One arginine stands out on an otherwise largely nonpolar patch of the GRAM domain-containing protein from Pseudoalteromonas, the target of this 82-residue helical minibinder. All structures here are computed, and each effect on binding is a model's estimate rather than a measurement.

Target sequence: MTDMATISSMATVQCGVARADGRLWATVDTLHFTPFNTLLGLGPYQIDVADVIKVEQCLGKGAGLLPLTTQAIQITLKSNQTFKFILSEPESWVRWFNSISC

Starting binder: NRTFTPEQNADGIISFLRFFRKNGGNRKTVDMIKKLIDETNLQEALDFLDMMIFIKKNFPKLMSPLILEILRYSYKRYKALQ

Each candidate makes one or two swaps in the template, meaning the best design so far, and is compared with it.

## Candidate 1: Phe19 and Ile37

The binder's Phe19 to Met comes with Ile37 to Trp. Phe19, in helix 1, rests on target Leu66, while Ile37, in helix 2, only grazes target Leu65. Predicted binding is sharply reduced, and no reliable bound arrangement emerges. Either the loss of the phenyl ring or crowding by tryptophan could be responsible.

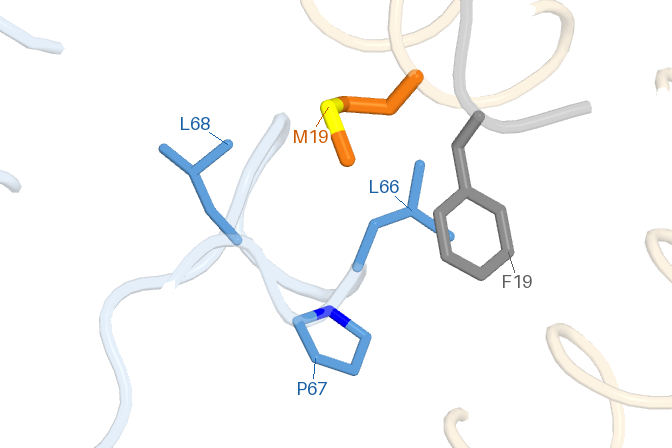
Binder Phe19 to Met, with the old side chain gray, the new one orange, and target Leu66, Pro67 and Leu68 blue. Dashes in these pictures mark polar contacts in a single prediction; the description keeps to bonds found in a majority of the models.

## Candidate 2: Asn1 and Asp47

Asn1 to Gln and Asp47 to Glu each lengthen a binder side chain by one carbon. Asn1 has no lasting partner, and Asp47, in helix 3, brushes target Gly16 and Val17. Predicted binding is essentially unchanged, so the template stays. Both new residues remain peripheral, which may explain the tolerance. Elsewhere, among other small shifts, binder Asp11 trades its salt bridge with target Arg19 for a hydrogen bond to that residue's backbone.

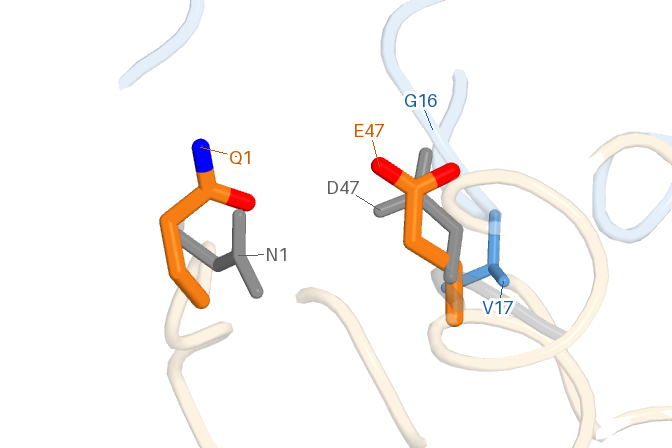
Binder Asp47 to Glu and Asn1 to Gln, shown with target Gly16 and Val17.

## Candidate 3: Gly12 and Phe16

Helix 1 of the binder takes Gly12 to Trp and Phe16 to Val. The glycine lies lightly against target Val17 and Ala63, and the phenylalanine meets target Leu66. The modelled interface deteriorates badly, leaving no convincing complex. Tryptophan probably cannot fit where glycine sits, and valine may fall short of the leucine, but the effects are not separated.

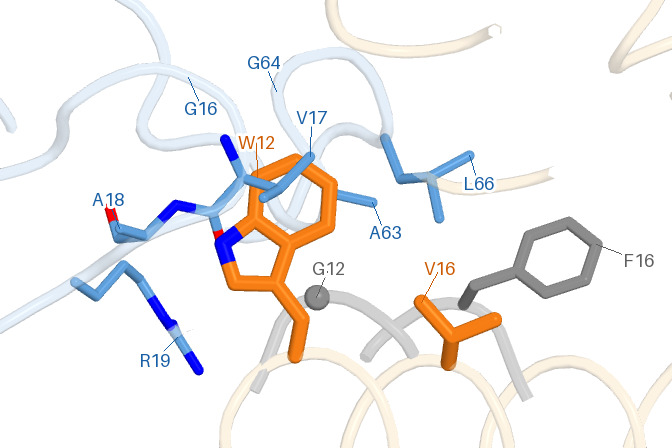
Binder Gly12 to Trp and Phe16 to Val, overlaid on the template's pose near target Val17, Ala63 and Leu66.

## Candidate 4: Gln8

The single swap is Gln8 to Leu in binder helix 1. The glutamine lies against target Ala18 and hydrogen-bonds to the backbone of target Leu40. The change is expected to hurt greatly, and the binder's placement becomes uncertain. Leucine has similar bulk but no polar group, which suggests that the amide's hydrogen bond helps position the helix.

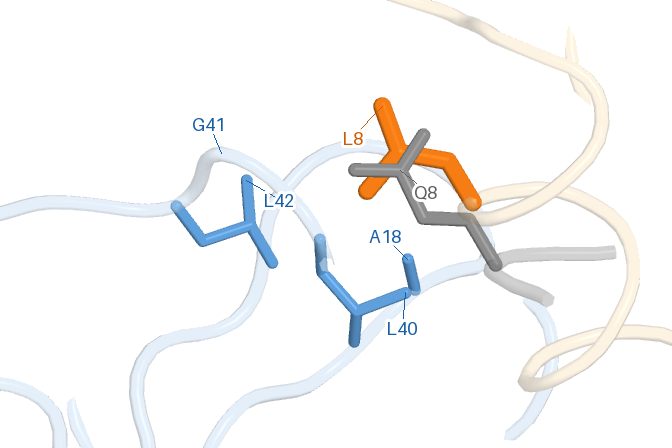
Binder Gln8 to Leu beside target Ala18, Leu40, Gly41 and Leu42.

## Candidate 5: Phe19 and Met51

Here the binder's Phe19 to Met is paired with Met51 to Ile. Phe19 contacts target Leu66, and Met51 reaches from helix 3 to target Val17 and Ala63. Together they are predicted to diminish binding severely, with no dependable docking. Isoleucine branches close to the backbone and may lack methionine's reach, though the missing ring could also account for the result.

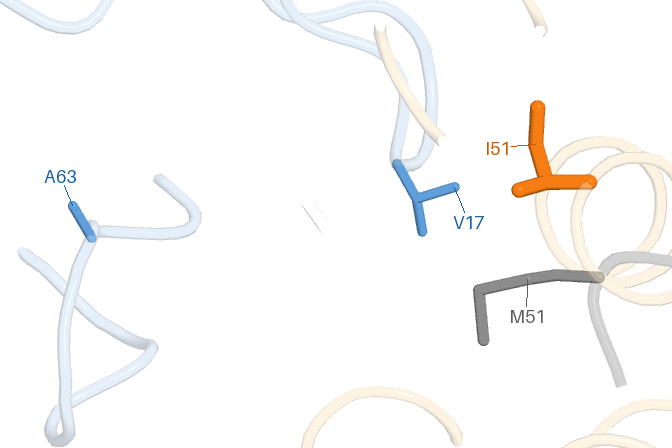
Binder Met51 to Ile next to target Val17 and Ala63.

## Candidate 6: Phe19

Phe19 to Asn replaces the binder's ring on target Leu66 with a small amide. Predicted binding falls steeply, and the model cannot settle on a complex. This swap isolates the position, and the likely reading is that the target's leucine needs a large nonpolar partner. Both methionine candidates are compatible with a preference for the ring itself.

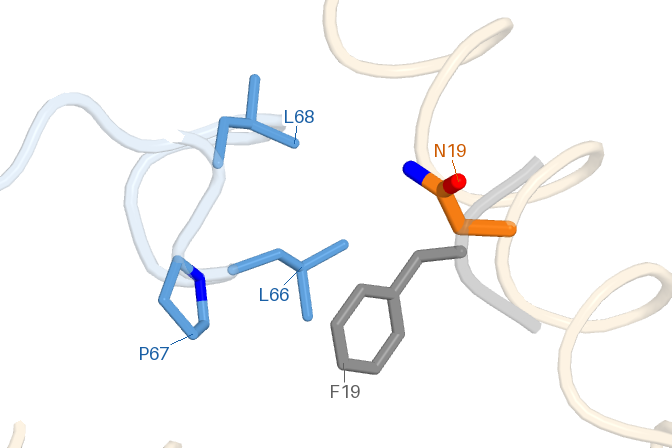
Binder Phe19 to Asn, overlaid on the template's pose beside target Leu66, Pro67 and Leu68.

## Candidate 7: Arg2 and Glu44

Arg2 to Asn and Glu44 to Trp alter the rim of the binder's interface. Arg2, in the opening loop, skims target Cys15 and Gly16, while Glu44, in helix 3, just reaches target Lys61 and Gly64. The modelled interface deteriorates drastically and has no well-defined geometry. Such light contacts do not explain a loss this large, although tryptophan's bulk might obstruct the target's loop.

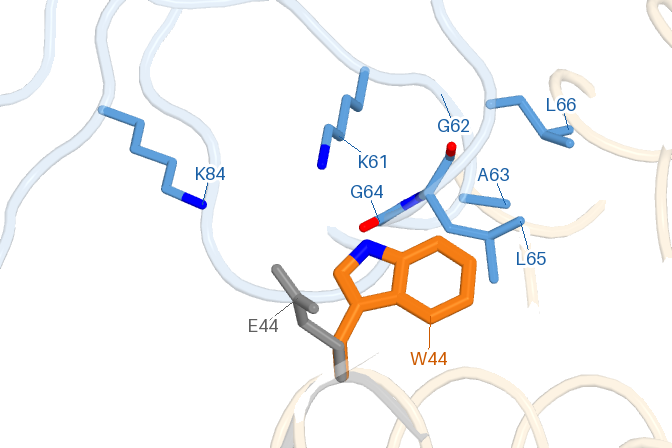
Binder Glu44 to Trp, overlaid on the template's pose near target Lys61, Gly64 and Leu65.

## Candidate 8: Ser15

Ser15 to Asp changes a residue of binder helix 1 that hydrogen-bonds to target Arg19 and sits against target Gly62. Predicted binding is greatly improved, and this candidate becomes the template. The aspartate forms a salt bridge with Arg19 and touches target Gly62 and Leu68, while binder Phe19 gains contact with target Pro67. A negative carboxylate probably complements the arginine's positive guanidinium group better than a neutral hydroxyl does.

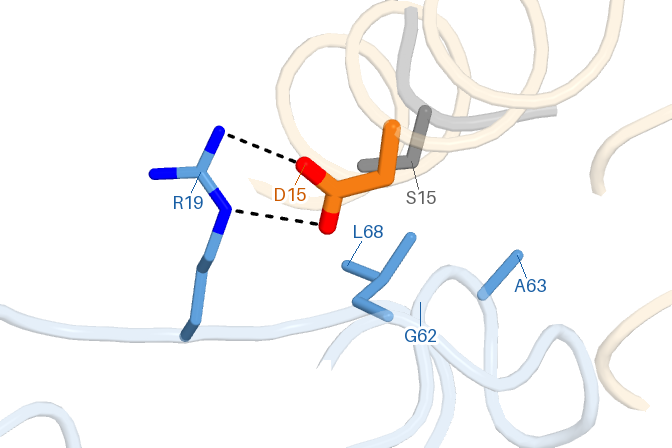
Binder Ser15 to Asp among target Arg19, Gly62, Ala63 and Leu68.

## Candidate 9: Leu36

Leu36 to Ala trims a side chain in binder helix 2 that leans on target Leu66 and Pro67. Predicted binding holds steady, and the swap is not kept. The alanine touches target Leu65 instead. Binder Phe16 and Phe19 also cover this nonpolar stretch, which may make the leucine's bulk dispensable.

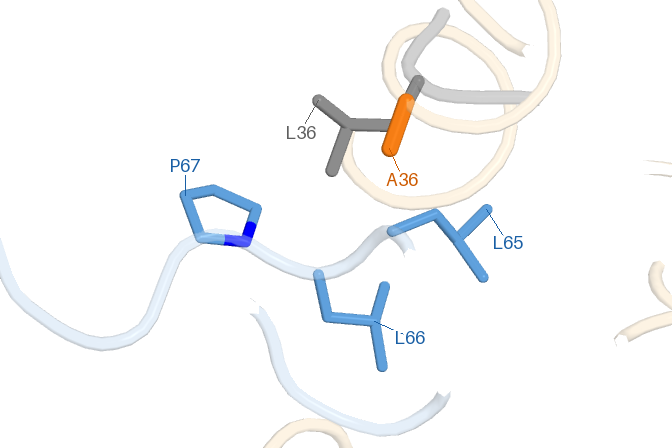
Binder Leu36 to Ala facing target Leu65, Leu66 and Pro67.

## Candidate 10: Asp15 and Asp47

Two binder acids become aromatic through Asp15 to Tyr and Asp47 to Phe. Asp15 holds the salt bridge to target Arg19, whereas Asp47 hardly meets target Gly16 and Val17. The pair is expected to hurt severely, and no trustworthy complex results. Losing the charge pair is the likeliest cause, though the new phenylalanine may contribute.

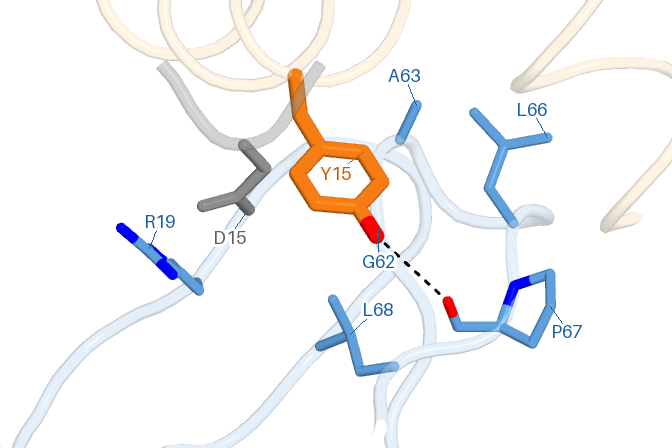
Binder Asp15 to Tyr near target Arg19, Gly62 and Leu68.

## Candidate 11: Phe4 and Ile14

The binder receives Phe4 to Asn and Ile14 to Ala. Phe4, in the opening loop, spreads over target Cys15, Val17 and Ala18, and Ile14, in helix 1, grazes target Arg19. A large reduction in binding is predicted. Of the ring's partners, Asn4 keeps only Val17, and Ala14 makes no stable contact. The lost nonpolar cover is a plausible reason, although neither swap is tested alone.

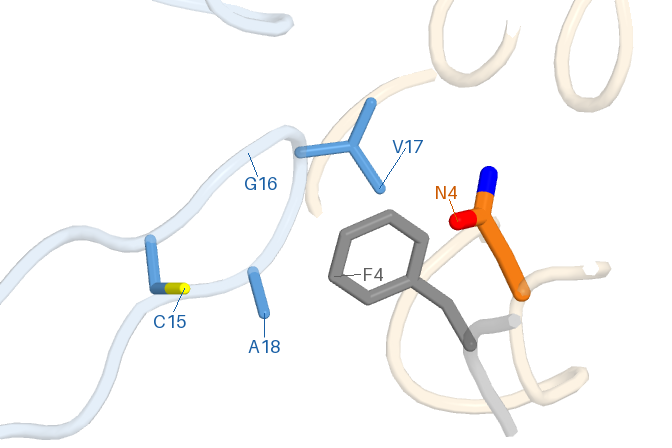
Binder Phe4 to Asn against target Cys15, Gly16, Val17 and Ala18.

## Candidate 12: Phe4 and Leu36

Phe4 to Leu and Leu36 to Met keep both binder positions hydrophobic. Phe4 covers target Cys15, Val17 and Ala18, and Leu36 meets target Leu66 and Pro67. The modelled interface deteriorates heavily, with the binder no longer reliably placed. Since position 36 tolerates alanine, suspicion falls on the loss of the flat ring at position 4, but a longer methionine could cause trouble of its own.

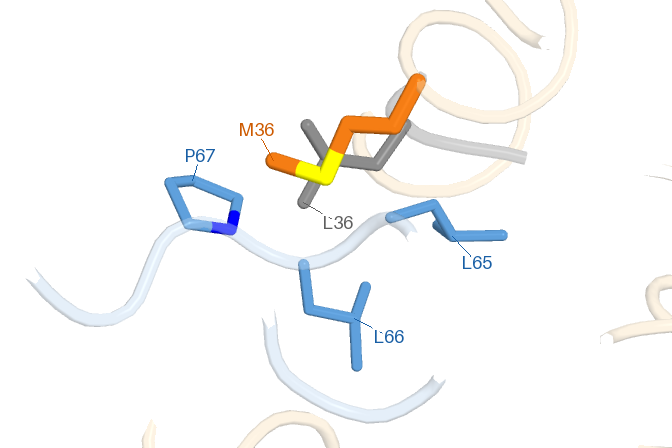
Binder Leu36 to Met alongside target Leu65, Leu66 and Pro67.

## Candidate 13: Asp11

Asp11 to Ser removes a charge from binder helix 1. In the current template, this aspartate lies against target Arg19 without the salt bridge it makes in the starting design. The swap is predicted to boost binding and is carried forward. Serine touches target Ala18 and hydrogen-bonds to the backbone of Arg19. With binder Asp15 already pairing with the arginine's charge, a small neutral side chain probably suits the target's strand better than a second acid.

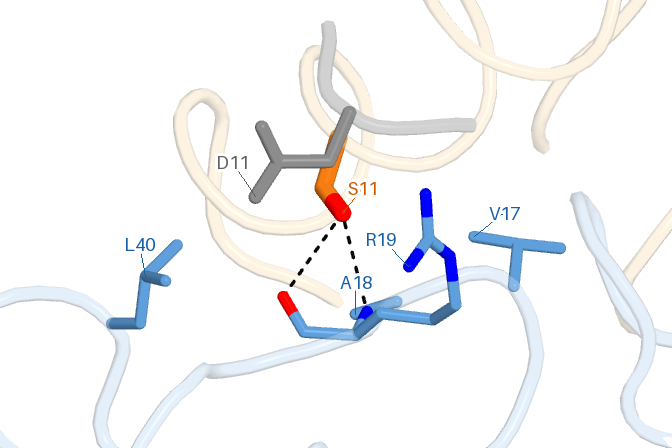
Binder Asp11 to Ser beside target Val17, Ala18, Arg19 and Leu40.

## Candidate 14: Ser11 and Ile55

The binder's Ser11 to Thr is combined with Ile55 to Met. Ser11 contacts target Ala18 and bonds to the backbone of target Arg19, while Ile55, in helix 3, has no regular target partner. The modelled interface improves, and both swaps enter the template. Threonine keeps the hydrogen bond and rests on target Leu40, as binder Gln8 now does too. The added methyl group plausibly makes this corner snugger. Met55 still has no lasting target contact, but an indirect contribution cannot be excluded.

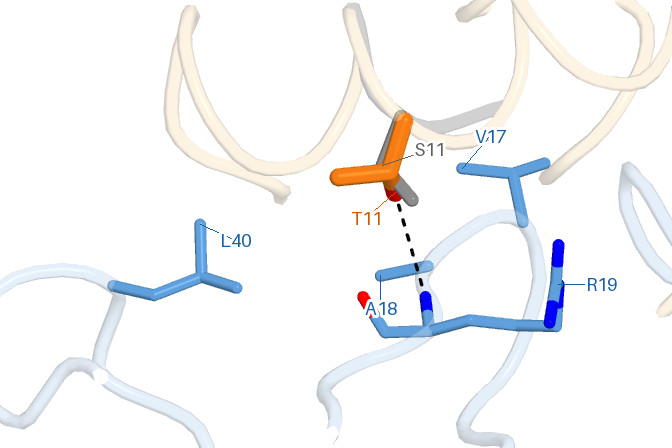
Binder Ser11 to Thr with target Ala18, Arg19 and Leu40.

## Candidate 15: Thr11

Thr11 to Tyr enlarges the binder residue that bonds to the backbone of target Arg19 and touches target Leu40. Predicted binding is reduced. Tyrosine lies against Arg19 but keeps neither interaction, and binder Gln8 loses its packing against Leu40. Its hydroxyl is presumably held too far from the helix to stand in for that of serine or threonine.

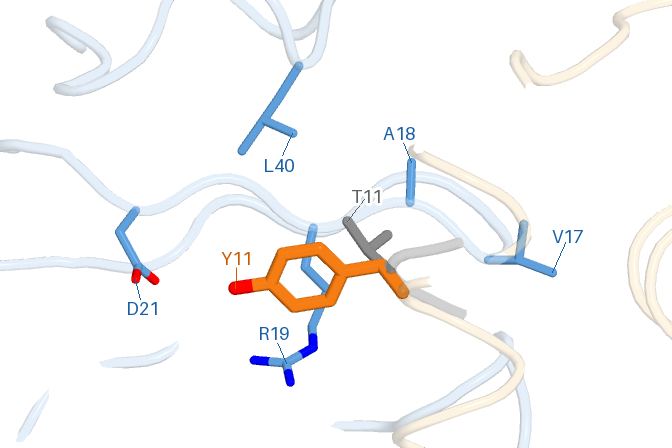
Binder Thr11 to Tyr near target Ala18, Arg19, Asp21 and Leu40.

## Candidate 16: Met51

Met51 to Glu puts a charge where binder helix 3 meets target Val17 and Ala63. This is expected to hurt considerably. Glutamate retains Val17 but loses Ala63, and binder Gln8 and Thr11 no longer nestle against target Leu40. A carboxylate is costly to remove from water, and these nonpolar neighbours probably offer little in return.

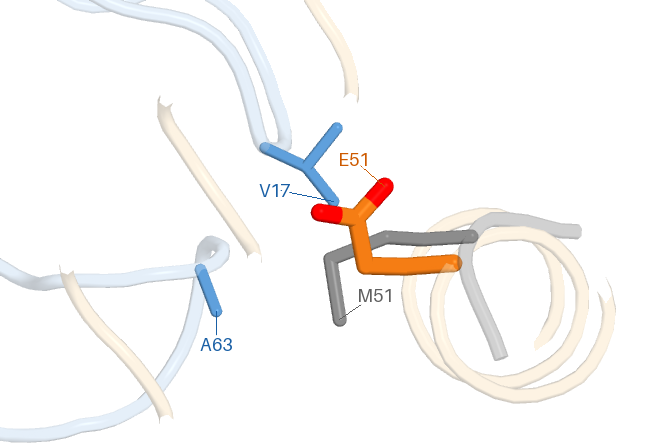
Binder Met51 to Glu next to target Val17 and Ala63.

## Candidate 17: Glu44 and Phe48

Binder helix 3 takes Glu44 to Leu and Phe48 to Pro. Glu44 skims target Gly64, and Phe48 presses on target Ala63 and Leu65. Predicted binding drops far below the template's, and no credible bound structure appears. Proline removes the aromatic surface and lacks the backbone NH that a helix uses, so it is the likelier culprit of the two.

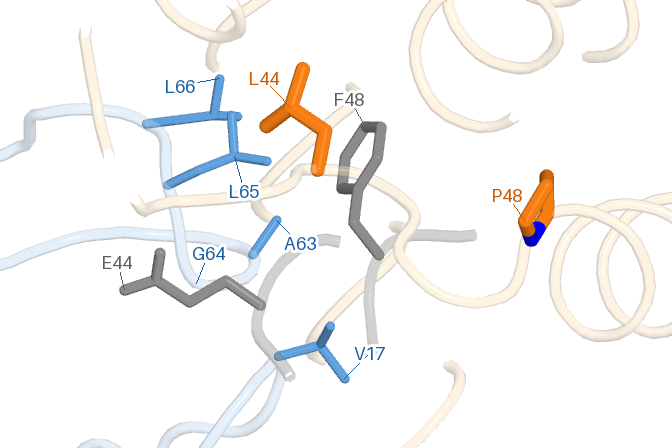
Binder Glu44 to Leu and Phe48 to Pro, overlaid on the template's pose by target Ala63, Gly64 and Leu65.

## Candidate 18: Lys22

Lys22 to Ala shortens a residue in binder helix 1 that has no persistent contact with the target. The modelled interface is about as good as before, and the template keeps its lysine. Alanine also finds no partner, so this side chain appears to matter little for recognition.

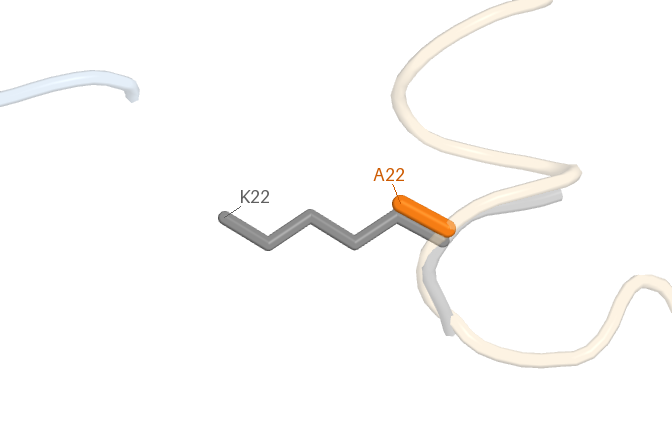
Binder Lys22 to Ala, with no target residue near enough to draw.

## Candidate 19: Thr11 and Asp15

Thr11 to Leu and Asp15 to Tyr change both binder partners of target Arg19. Thr11 bonds to its backbone and touches target Leu40, while Asp15 pairs with its charge and touches target Gly62. The combination is predicted to diminish binding greatly. Leucine only brushes Arg19 and Leu40, and tyrosine lies on the arginine without a salt bridge. The template's backbone hydrogen bond between binder Gly12 and target Val17 also disappears, suggesting that the bulkier pair holds helix 1 away from the target.

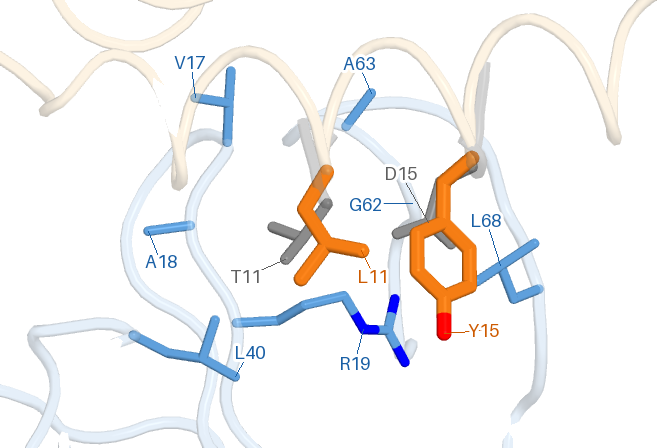
Binder Thr11 to Leu and Asp15 to Tyr among target Val17, Arg19, Leu40 and Gly62.

## The resulting design

The best design overall is candidate 14, which carries Asp11 to Thr, Ser15 to Asp and Ile55 to Met relative to the start. Its predicted binding is greatly improved, and its interface is modelled with confidence.

Final binder: NRTFTPEQNATGIIDFLRFFRKNGGNRKTVDMIKKLIDETNLQEALDFLDMMIFMKKNFPKLMSPLILEILRYSYKRYKALQ

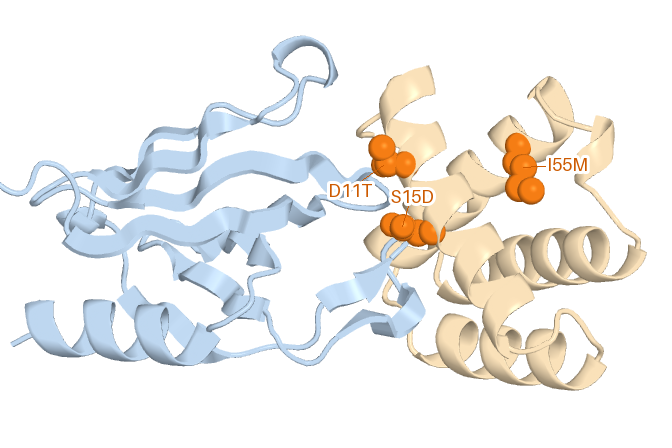
The whole final complex, with the target pale blue, the binder pale orange and the side chains that differ from the start as orange spheres.

## What this target wants

The predictions favor a binder that engages target Arg19 in two ways, with an aspartate at binder position 15 for its charge and a small hydroxyl side chain at position 11 for its backbone. Serine serves at 11, and threonine also reaches target Leu40. On the same helix, binder Gln8 bonds to the backbone of Leu40, and binder Gly12 appears to allow a close approach to target Val17.

Around this polar centre, the modelled interface relies on nonpolar cover. Binder Phe4 lies over target Cys15 through Ala18, and binder Phe16 and Phe19 share target Leu66. Binder Phe48 meets target Ala63 and Leu65, and binder Met51 spans target Val17 and Ala63. Single swaps support the roles of Phe19 and Met51, while the evidence for the other rings comes from paired swaps. The binder tolerates alanine at positions 22 and 36 and conservative changes at 1 and 47.

The predictions argue against bulky residues at binder positions 11, 12 and 15, a nonpolar replacement for Gln8, smaller substitutes for the interface phenylalanines, an acid at position 51, and probably proline within helix 3.